Design review of a minibinder against an arginine repressor

The target is the arginine repressor of an Acidobacteriota bacterium, possibly a single domain of it.

Target sequence: MTPDQKILSVISGQDVTSQSQLKSLLAERGLHLNQSTLSRRLKALSVEKQQGAYRIVNQAGDSLPSATIISAPPNLVILRTPAGFAAALAYVVDQQISKDLIAGTVAGEDTVMIAIASPQMFQSAVREIKILLKLKD

Starting binder sequence: SPFRKKGMTLKEAMADMSKALEKMREKGEYTEEELKDHFDLAENVYDAAEKITGEKFPRSRLN

This is the structural model for those sequences.
């Protein structure tokens, strides 16, 4: 995993309520970032605190769509979902999308992490996921 | 682990989604447009799950 992918994995997998907590969780996973570097990466990833926990946010509008795709190149796609939807979405993605495009999925309560089979398949995988779930661009 | 529970079946996952939809309707924390968007996404998931299994799942609908 790249450093950015580790950050997204941690904040998508659990409620992280402070940068100090995030640094500790990342350190447990072998990633040691100083505060200024971590802050810069969070900003670049569009990660902000919402309702006391770090979330990936949509910067394009005032409301979030029900599901959004957040690309984490070269080989990770994240679906932000309504709470309680993630397991069902992960199941249908795993069963309906070719293993030539995706290697697998992991679901939290409101997040699905989708491992892309190879960097060359990234854009095709994103397109197929959008078609399957009928997501808007 | 905050990720999908070990051994969760598709039926259980679909039931969890339906329960979440019912809570959203009950809480009054969502606009009509937000609720419609959530239920529309759920319809896509119900359709895909039925295609996978050949079975129909009870659906929570905005109606």

Every structure and binding outcome described here comes from prediction, and none has been measured.

The first step puts threonine in place of Ala13, in the binder's first helix, and computed binding goes down sharply. Ala13 rests against the target's Ala87 and Ala88, while the threonine variant cannot be placed on the target with confidence. Alanines meeting across an interface let helices approach closely, so there is probably no room for a branched, partly polar side chain.

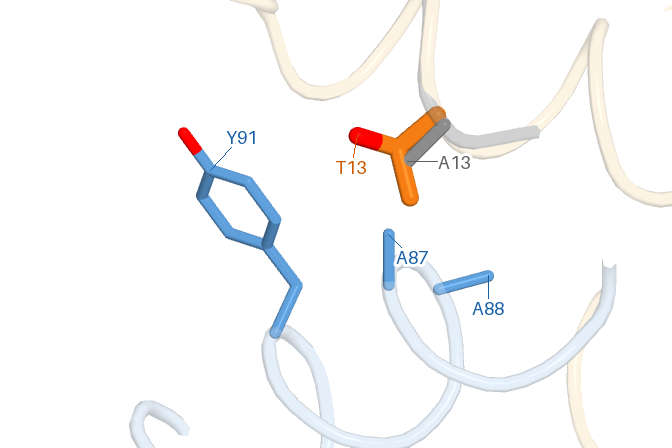
Threonine in place of Ala13, laid onto the earlier pose, with the old side chain gray, the new one orange and the target's Ala87, Ala88 and Tyr91 blue. Dashes in these pictures mark polar contacts in a single prediction; the text goes by what most predictions agree on, which may be fewer bonds.

With threonine in place of His38, in the second helix, predicted affinity decreases. The histidine hydrogen-bonds to the target's Ser66 and lies against Pro82. Threonine keeps Pro82, touches Phe85 and bonds to the backbone of Pro65, but it lets go of Ser66, as do the binder's Asp37 and Leu41. The new contacts apparently do not make up for that shared hold.

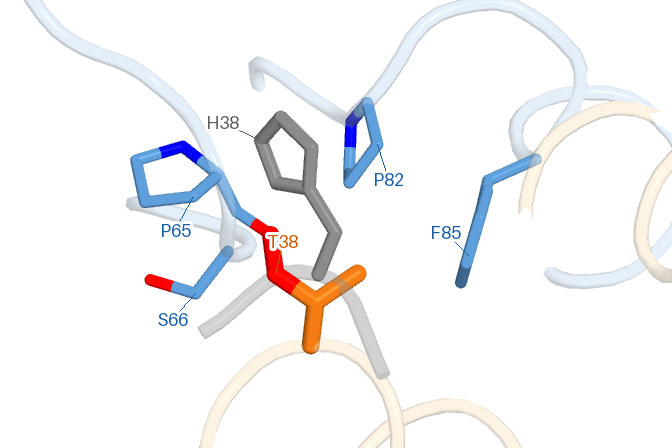
Threonine in place of His38, with the target's Pro65, Ser66, Pro82 and Phe85.

Tryptophan in place of Phe3, in the binder's N-terminal loop, is computed to be unfavorable. The phenyl ring sits on the target's Val106 and Ala107, whereas the variant has no reliable bound arrangement. The larger indole may fit this patch poorly, and the starting sequence remains the working design.

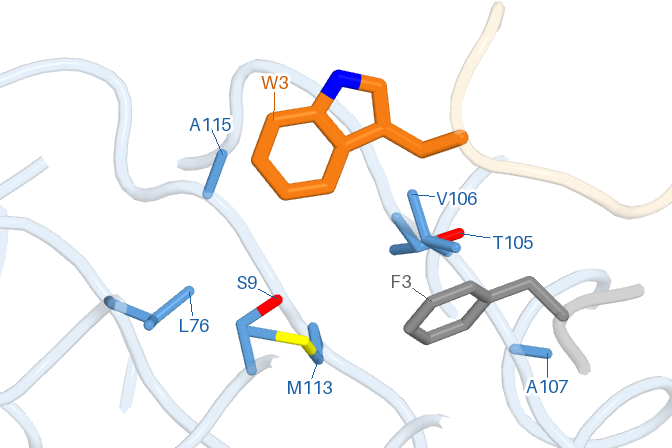
Tryptophan in place of Phe3, laid onto the earlier pose, among target residues including Thr105, Val106, Ala107 and Ala115.

The next step puts glutamine in place of Asp16, in the first helix, and predicted binding is improved. Aspartate only grazes the target's Gly84, while glutamine settles against it, and the binder's Phe3 gains contact with the target's Ala115. A longer, neutral side chain plausibly covers the exposed backbone at a glycine better than a short, charged one. Gln16 is carried forward in the working design.

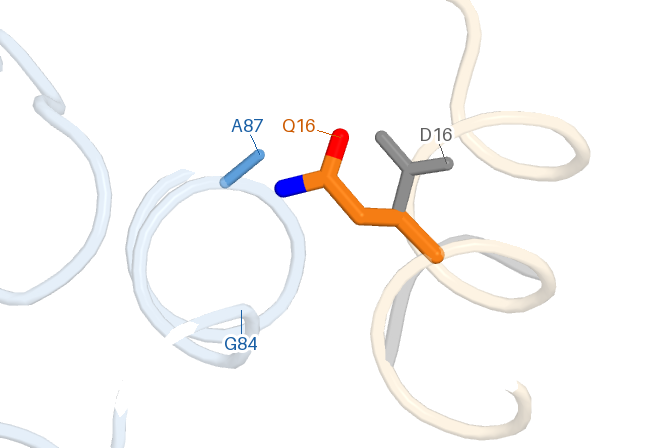
Glutamine in place of Asp16, with the old binder laid onto the new pose beside the target's Gly84 and Ala87.

Isoleucine in place of Lys5, in the N-terminal loop, greatly reduces predicted binding. Lysine just brushes the target's Ala107. Isoleucine makes fuller contact with Val106, while the binder's Phe3 comes away from the target's Thr105. A branched hydrophobic residue may rearrange the loop, though these modest changes do not explain the size of the loss.

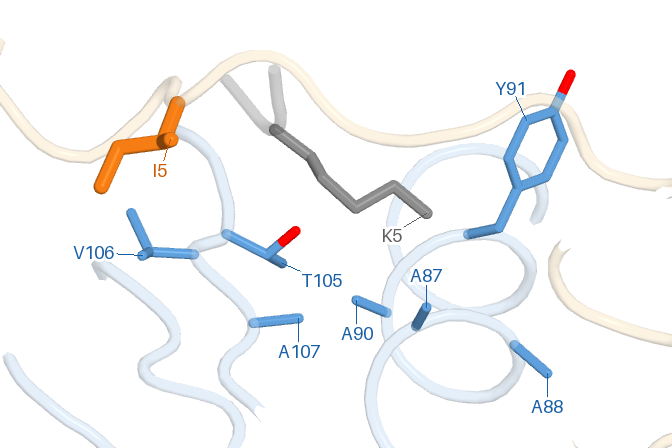
Isoleucine in place of Lys5, with target residues including Thr105, Val106 and Ala107.

With glycine in place of Ala49, in the second helix, computed binding goes down. Both residues make only marginal contact with the target's Val92, so the contacts offer no explanation. Glycine's flexibility may weaken the helix that presents the neighboring binder residues Ala48 and Ile52.

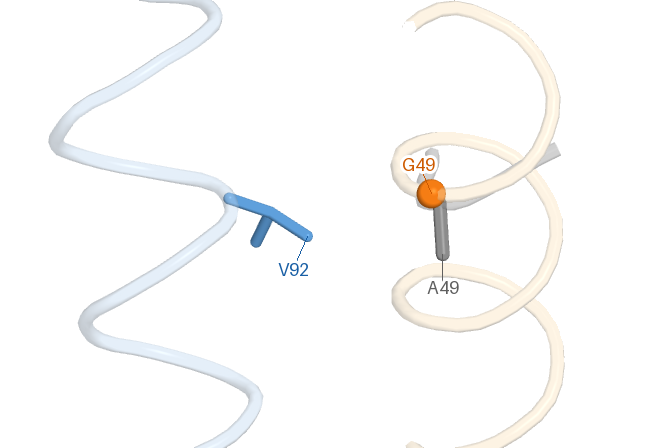
Glycine in place of Ala49, opposite the target's Val92.

Lysine in place of Ala20, in the first helix, is computed to be strongly unfavorable. The alanine lightly touches the target's Ala83, Gly84 and Phe85, and with lysine the prediction finds no dependable binding mode. Light contact need not mean spare room: a long, charged side chain probably crowds this turn of the target.

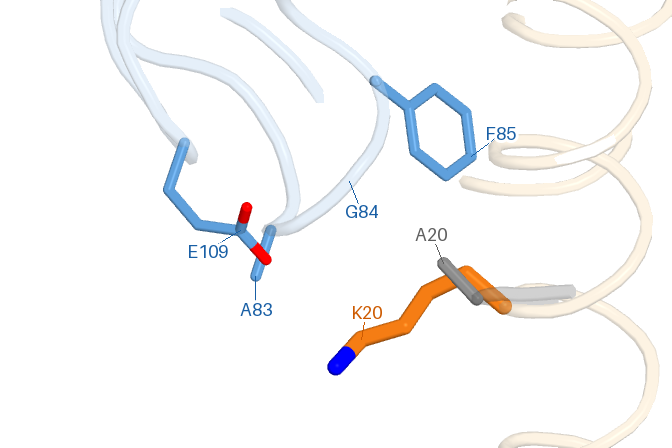
Lysine in place of Ala20, with the target's Ala83, Gly84, Phe85 and Glu109.

Threonine in place of His38 is tried again, now alongside Gln16, and predicted affinity decreases steeply. Threonine again bonds to the backbone of the target's Pro65 and meets Pro82 and Phe85, while the same links to Ser66 disappear. The binder's Asp37 gains a salt bridge to the target's Lys136, and its Leu41 reaches the target's Leu89. That these gains do not compensate supports the inference that the hold on Ser66 matters.

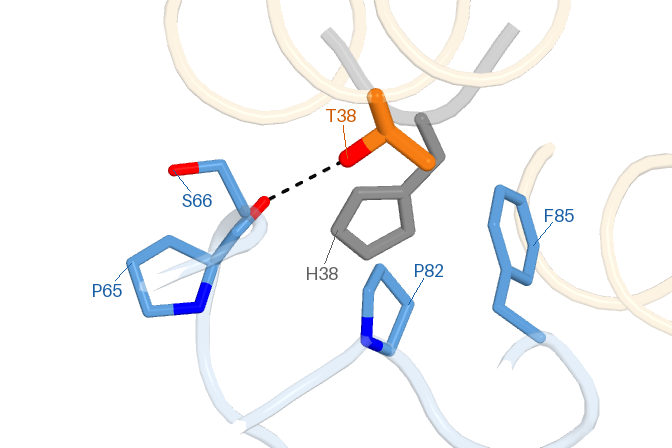
Threonine in place of His38, shown near the target's Pro65, Ser66, Pro82 and Phe85.

With leucine in place of Gln16, predicted binding is reduced. Glutamine's close contact with the target's Gly84 dwindles to a glancing one, although the binder's Leu41 picks up the target's Leu89. Since leucine is also neutral, removing the original charge seems insufficient, and a polar amide may be the better partner for exposed backbone.

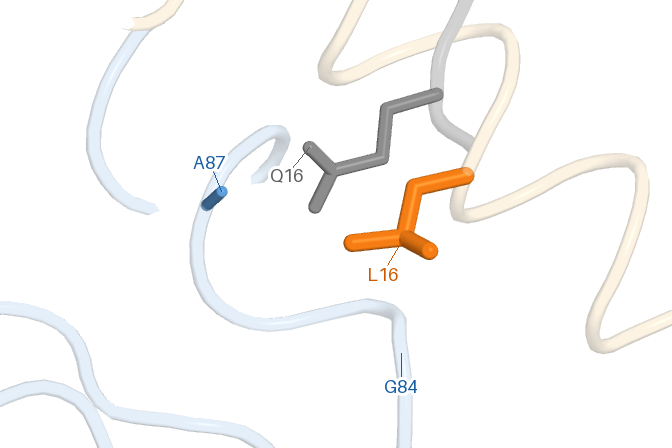
Leucine in place of Gln16, beside the target's Gly84 and Ala87.

The following step puts leucine in place of Arg4, in the N-terminal loop, and computed binding goes down. In the working design, arginine only skims the target's Thr105. Leucine is just as loosely engaged with Ala87 and Ala107, and the binder's Phe3 loses the target's Ala115. The replacement appears to shift the loop without burying its new hydrophobic surface.

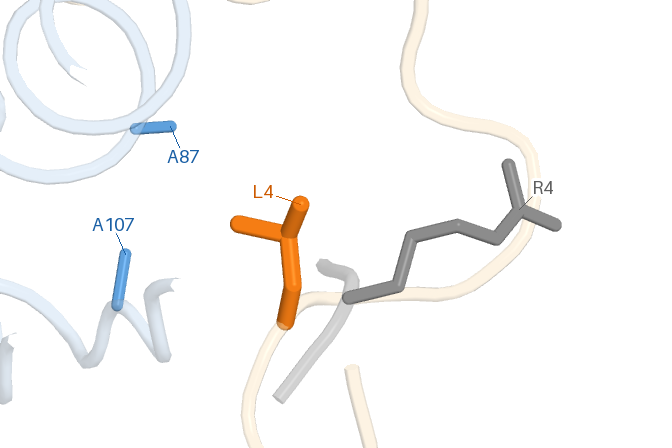
Leucine in place of Arg4, with the old binder laid onto the new pose near the target's Ala87 and Ala107.

Tyrosine in place of Glu34, early in the second helix, brings a large decrease in predicted affinity. Glutamate hardly reaches the target's Ser66, yet the variant yields no trustworthy complex. So faint a contact does not account for the result; the ring's bulk or the loss of negative charge could be responsible.

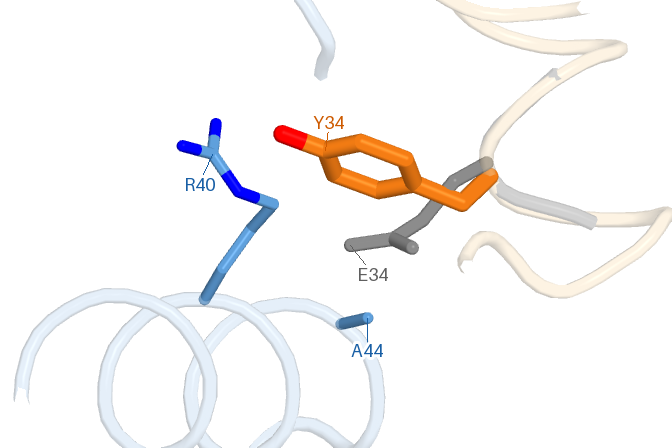
Tyrosine in place of Glu34, laid onto the earlier pose, with the target's Arg40 and Ala44.

With isoleucine in place of Asn44, midway along the second helix, computed binding goes far down. Asparagine hydrogen-bonds to the backbone of the target's Leu133 and lies against Leu133 and Lys134. The variant's position on the target is uncertain. Isoleucine's side chain cannot make that bond, and its branching close to the helix may also fit badly.

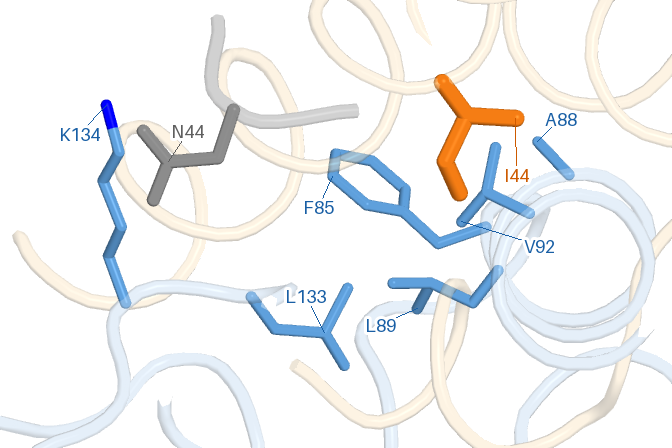
Isoleucine in place of Asn44, laid onto the earlier pose, with target residues including Val92, Leu133 and Lys134.

Asparagine in place of Gln16 leaves predicted binding essentially unchanged. The shorter amide trades packing against the target's Gly84 for a hydrogen bond to its backbone, and the binder's Leu41 gains the target's Leu89. Taken with aspartate and leucine, this suggests that a neutral amide matters more here than length. The working design keeps Gln16.

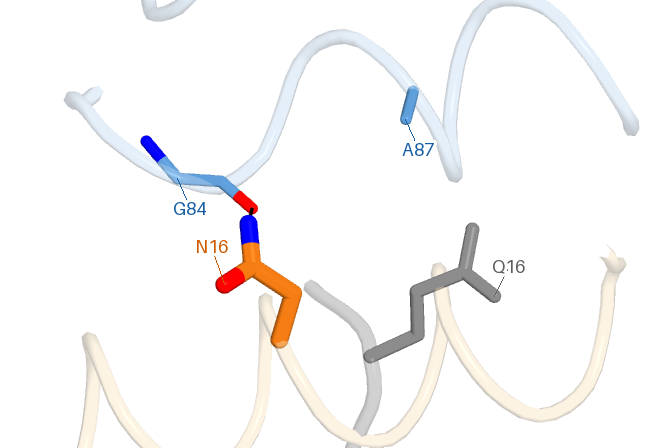
Asparagine in place of Gln16, beside the target's Gly84 and Ala87.

Phenylalanine in place of Glu34 is computed to be highly unfavorable. As with tyrosine, a residue that merely grazes the target's Ser66 is exchanged and no convincing complex emerges. The tyrosine hydroxyl is therefore unlikely to be the cause, but added bulk and lost charge still cannot be told apart.

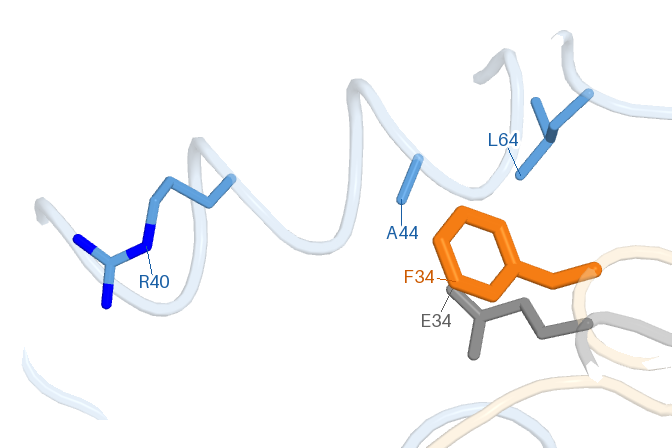
Phenylalanine in place of Glu34, with the target's Arg40, Ala44 and Leu64.

With tyrosine in place of Asn44, computed binding goes up sharply. Tyrosine keeps the contacts with the target's Leu133 and Lys134, adds Leu64, and hydrogen-bonds to the backbone of Leu132 instead of Leu133. It seems to combine hydrophobic coverage with the backbone bond that asparagine offers and isoleucine cannot.

Elsewhere, the binder's Asp37, Leu41 and Ile52 gain the target's Pro65, Leu64 and Tyr91, respectively. The binder's Phe3 leaves the target's Thr105 and Val106, and His38 loses its packing against Ser66 while staying hydrogen-bonded to it. Tyr44 joins Gln16 in the working design.

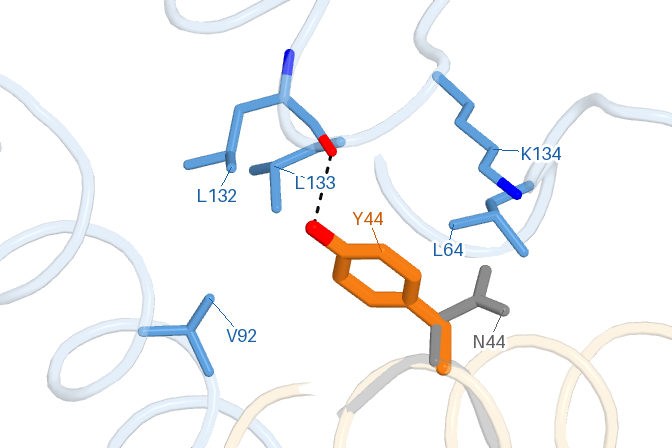
Tyrosine in place of Asn44, with the old binder laid onto the new pose and the target's Leu64, Val92, Leu132, Leu133 and Lys134.

Glutamate in place of Ile52, near the end of the second helix, reduces predicted binding. Isoleucine spans the target's Tyr91, Gln95 and Gln96, of which glutamate retains only Gln95. The binder's Thr53 also loses Tyr91, although its Leu10 gains a backbone hydrogen bond to that residue. A carboxylate probably covers this surface less well than a nonpolar side chain.

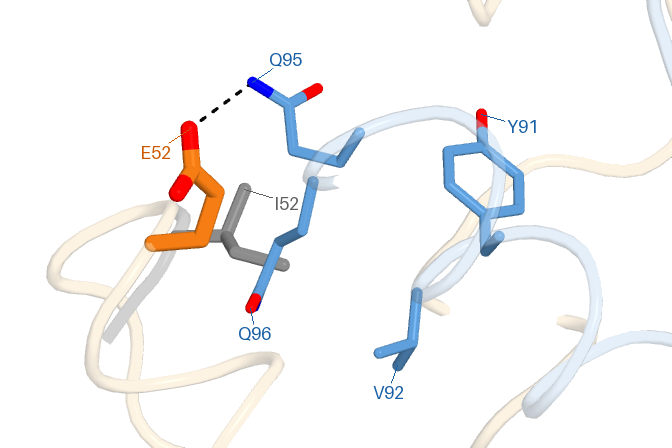
Glutamate in place of Ile52, with the target's Tyr91, Val92, Gln95 and Gln96.

The best design overall carries glutamine in place of Asp16 and tyrosine in place of Asn44. Its predicted binding is greatly improved over the start, and its interface is modelled with confidence.

Final binder sequence: SPFRKKGMTLKEAMAQMSKALEKMREKGEYTEEELKDHFDLAEYVYDAAEKITGEKFPRSRLN

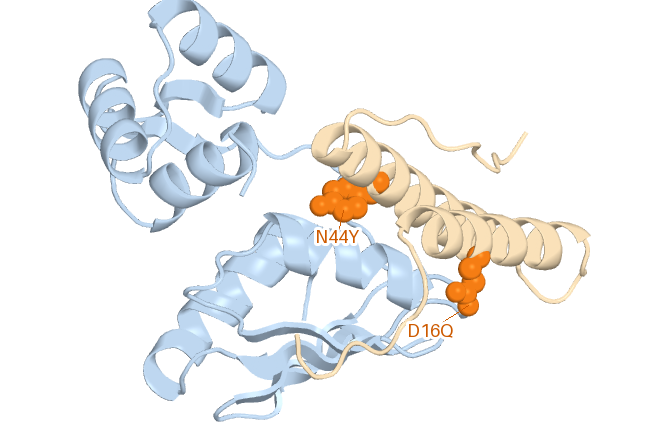
The whole final complex, with the target pale blue, the binder pale orange and the side chains that differ from the start as orange spheres.

Against this target, the predictions favor two helices that lay nonpolar side chains over the stretch from Phe85 to Gln96. The binder's Met17, Leu21, Leu41 and Ala42 gather around the target's Phe85, its Val45 and Ala48 meet the target's Ala88 and Val92, and its Leu10, Ile52 and Thr53 share the target's Tyr91. Of these, only position 52 is tested, and it prefers isoleucine to glutamate. Where the first helix runs close to the target, at binder positions 13 and 20, alanine is favored over the larger residues tried.

Around that core, the predictions favor side chains able to hydrogen-bond. Binder position 44 does best with tyrosine, which reaches the target's Leu64 and the backbone of Leu132. Position 16 suits a neutral amide beside the target's Gly84, and position 38 suits histidine bonded to the target's Ser66.

The predictions argue against isoleucine at binder position 44, threonine at 38, aromatic rings in place of Glu34 and glycine at 49. They also disfavor the bulkier or more hydrophobic replacements tried at loop positions 3 to 5, although those steps precede Tyr44 and these residues are not among the final design's main contacts. Extra hydrophobic surface alone does not raise predicted affinity in these steps; the largest computed gain comes where new packing is accompanied by a hydrogen bond to the target's backbone.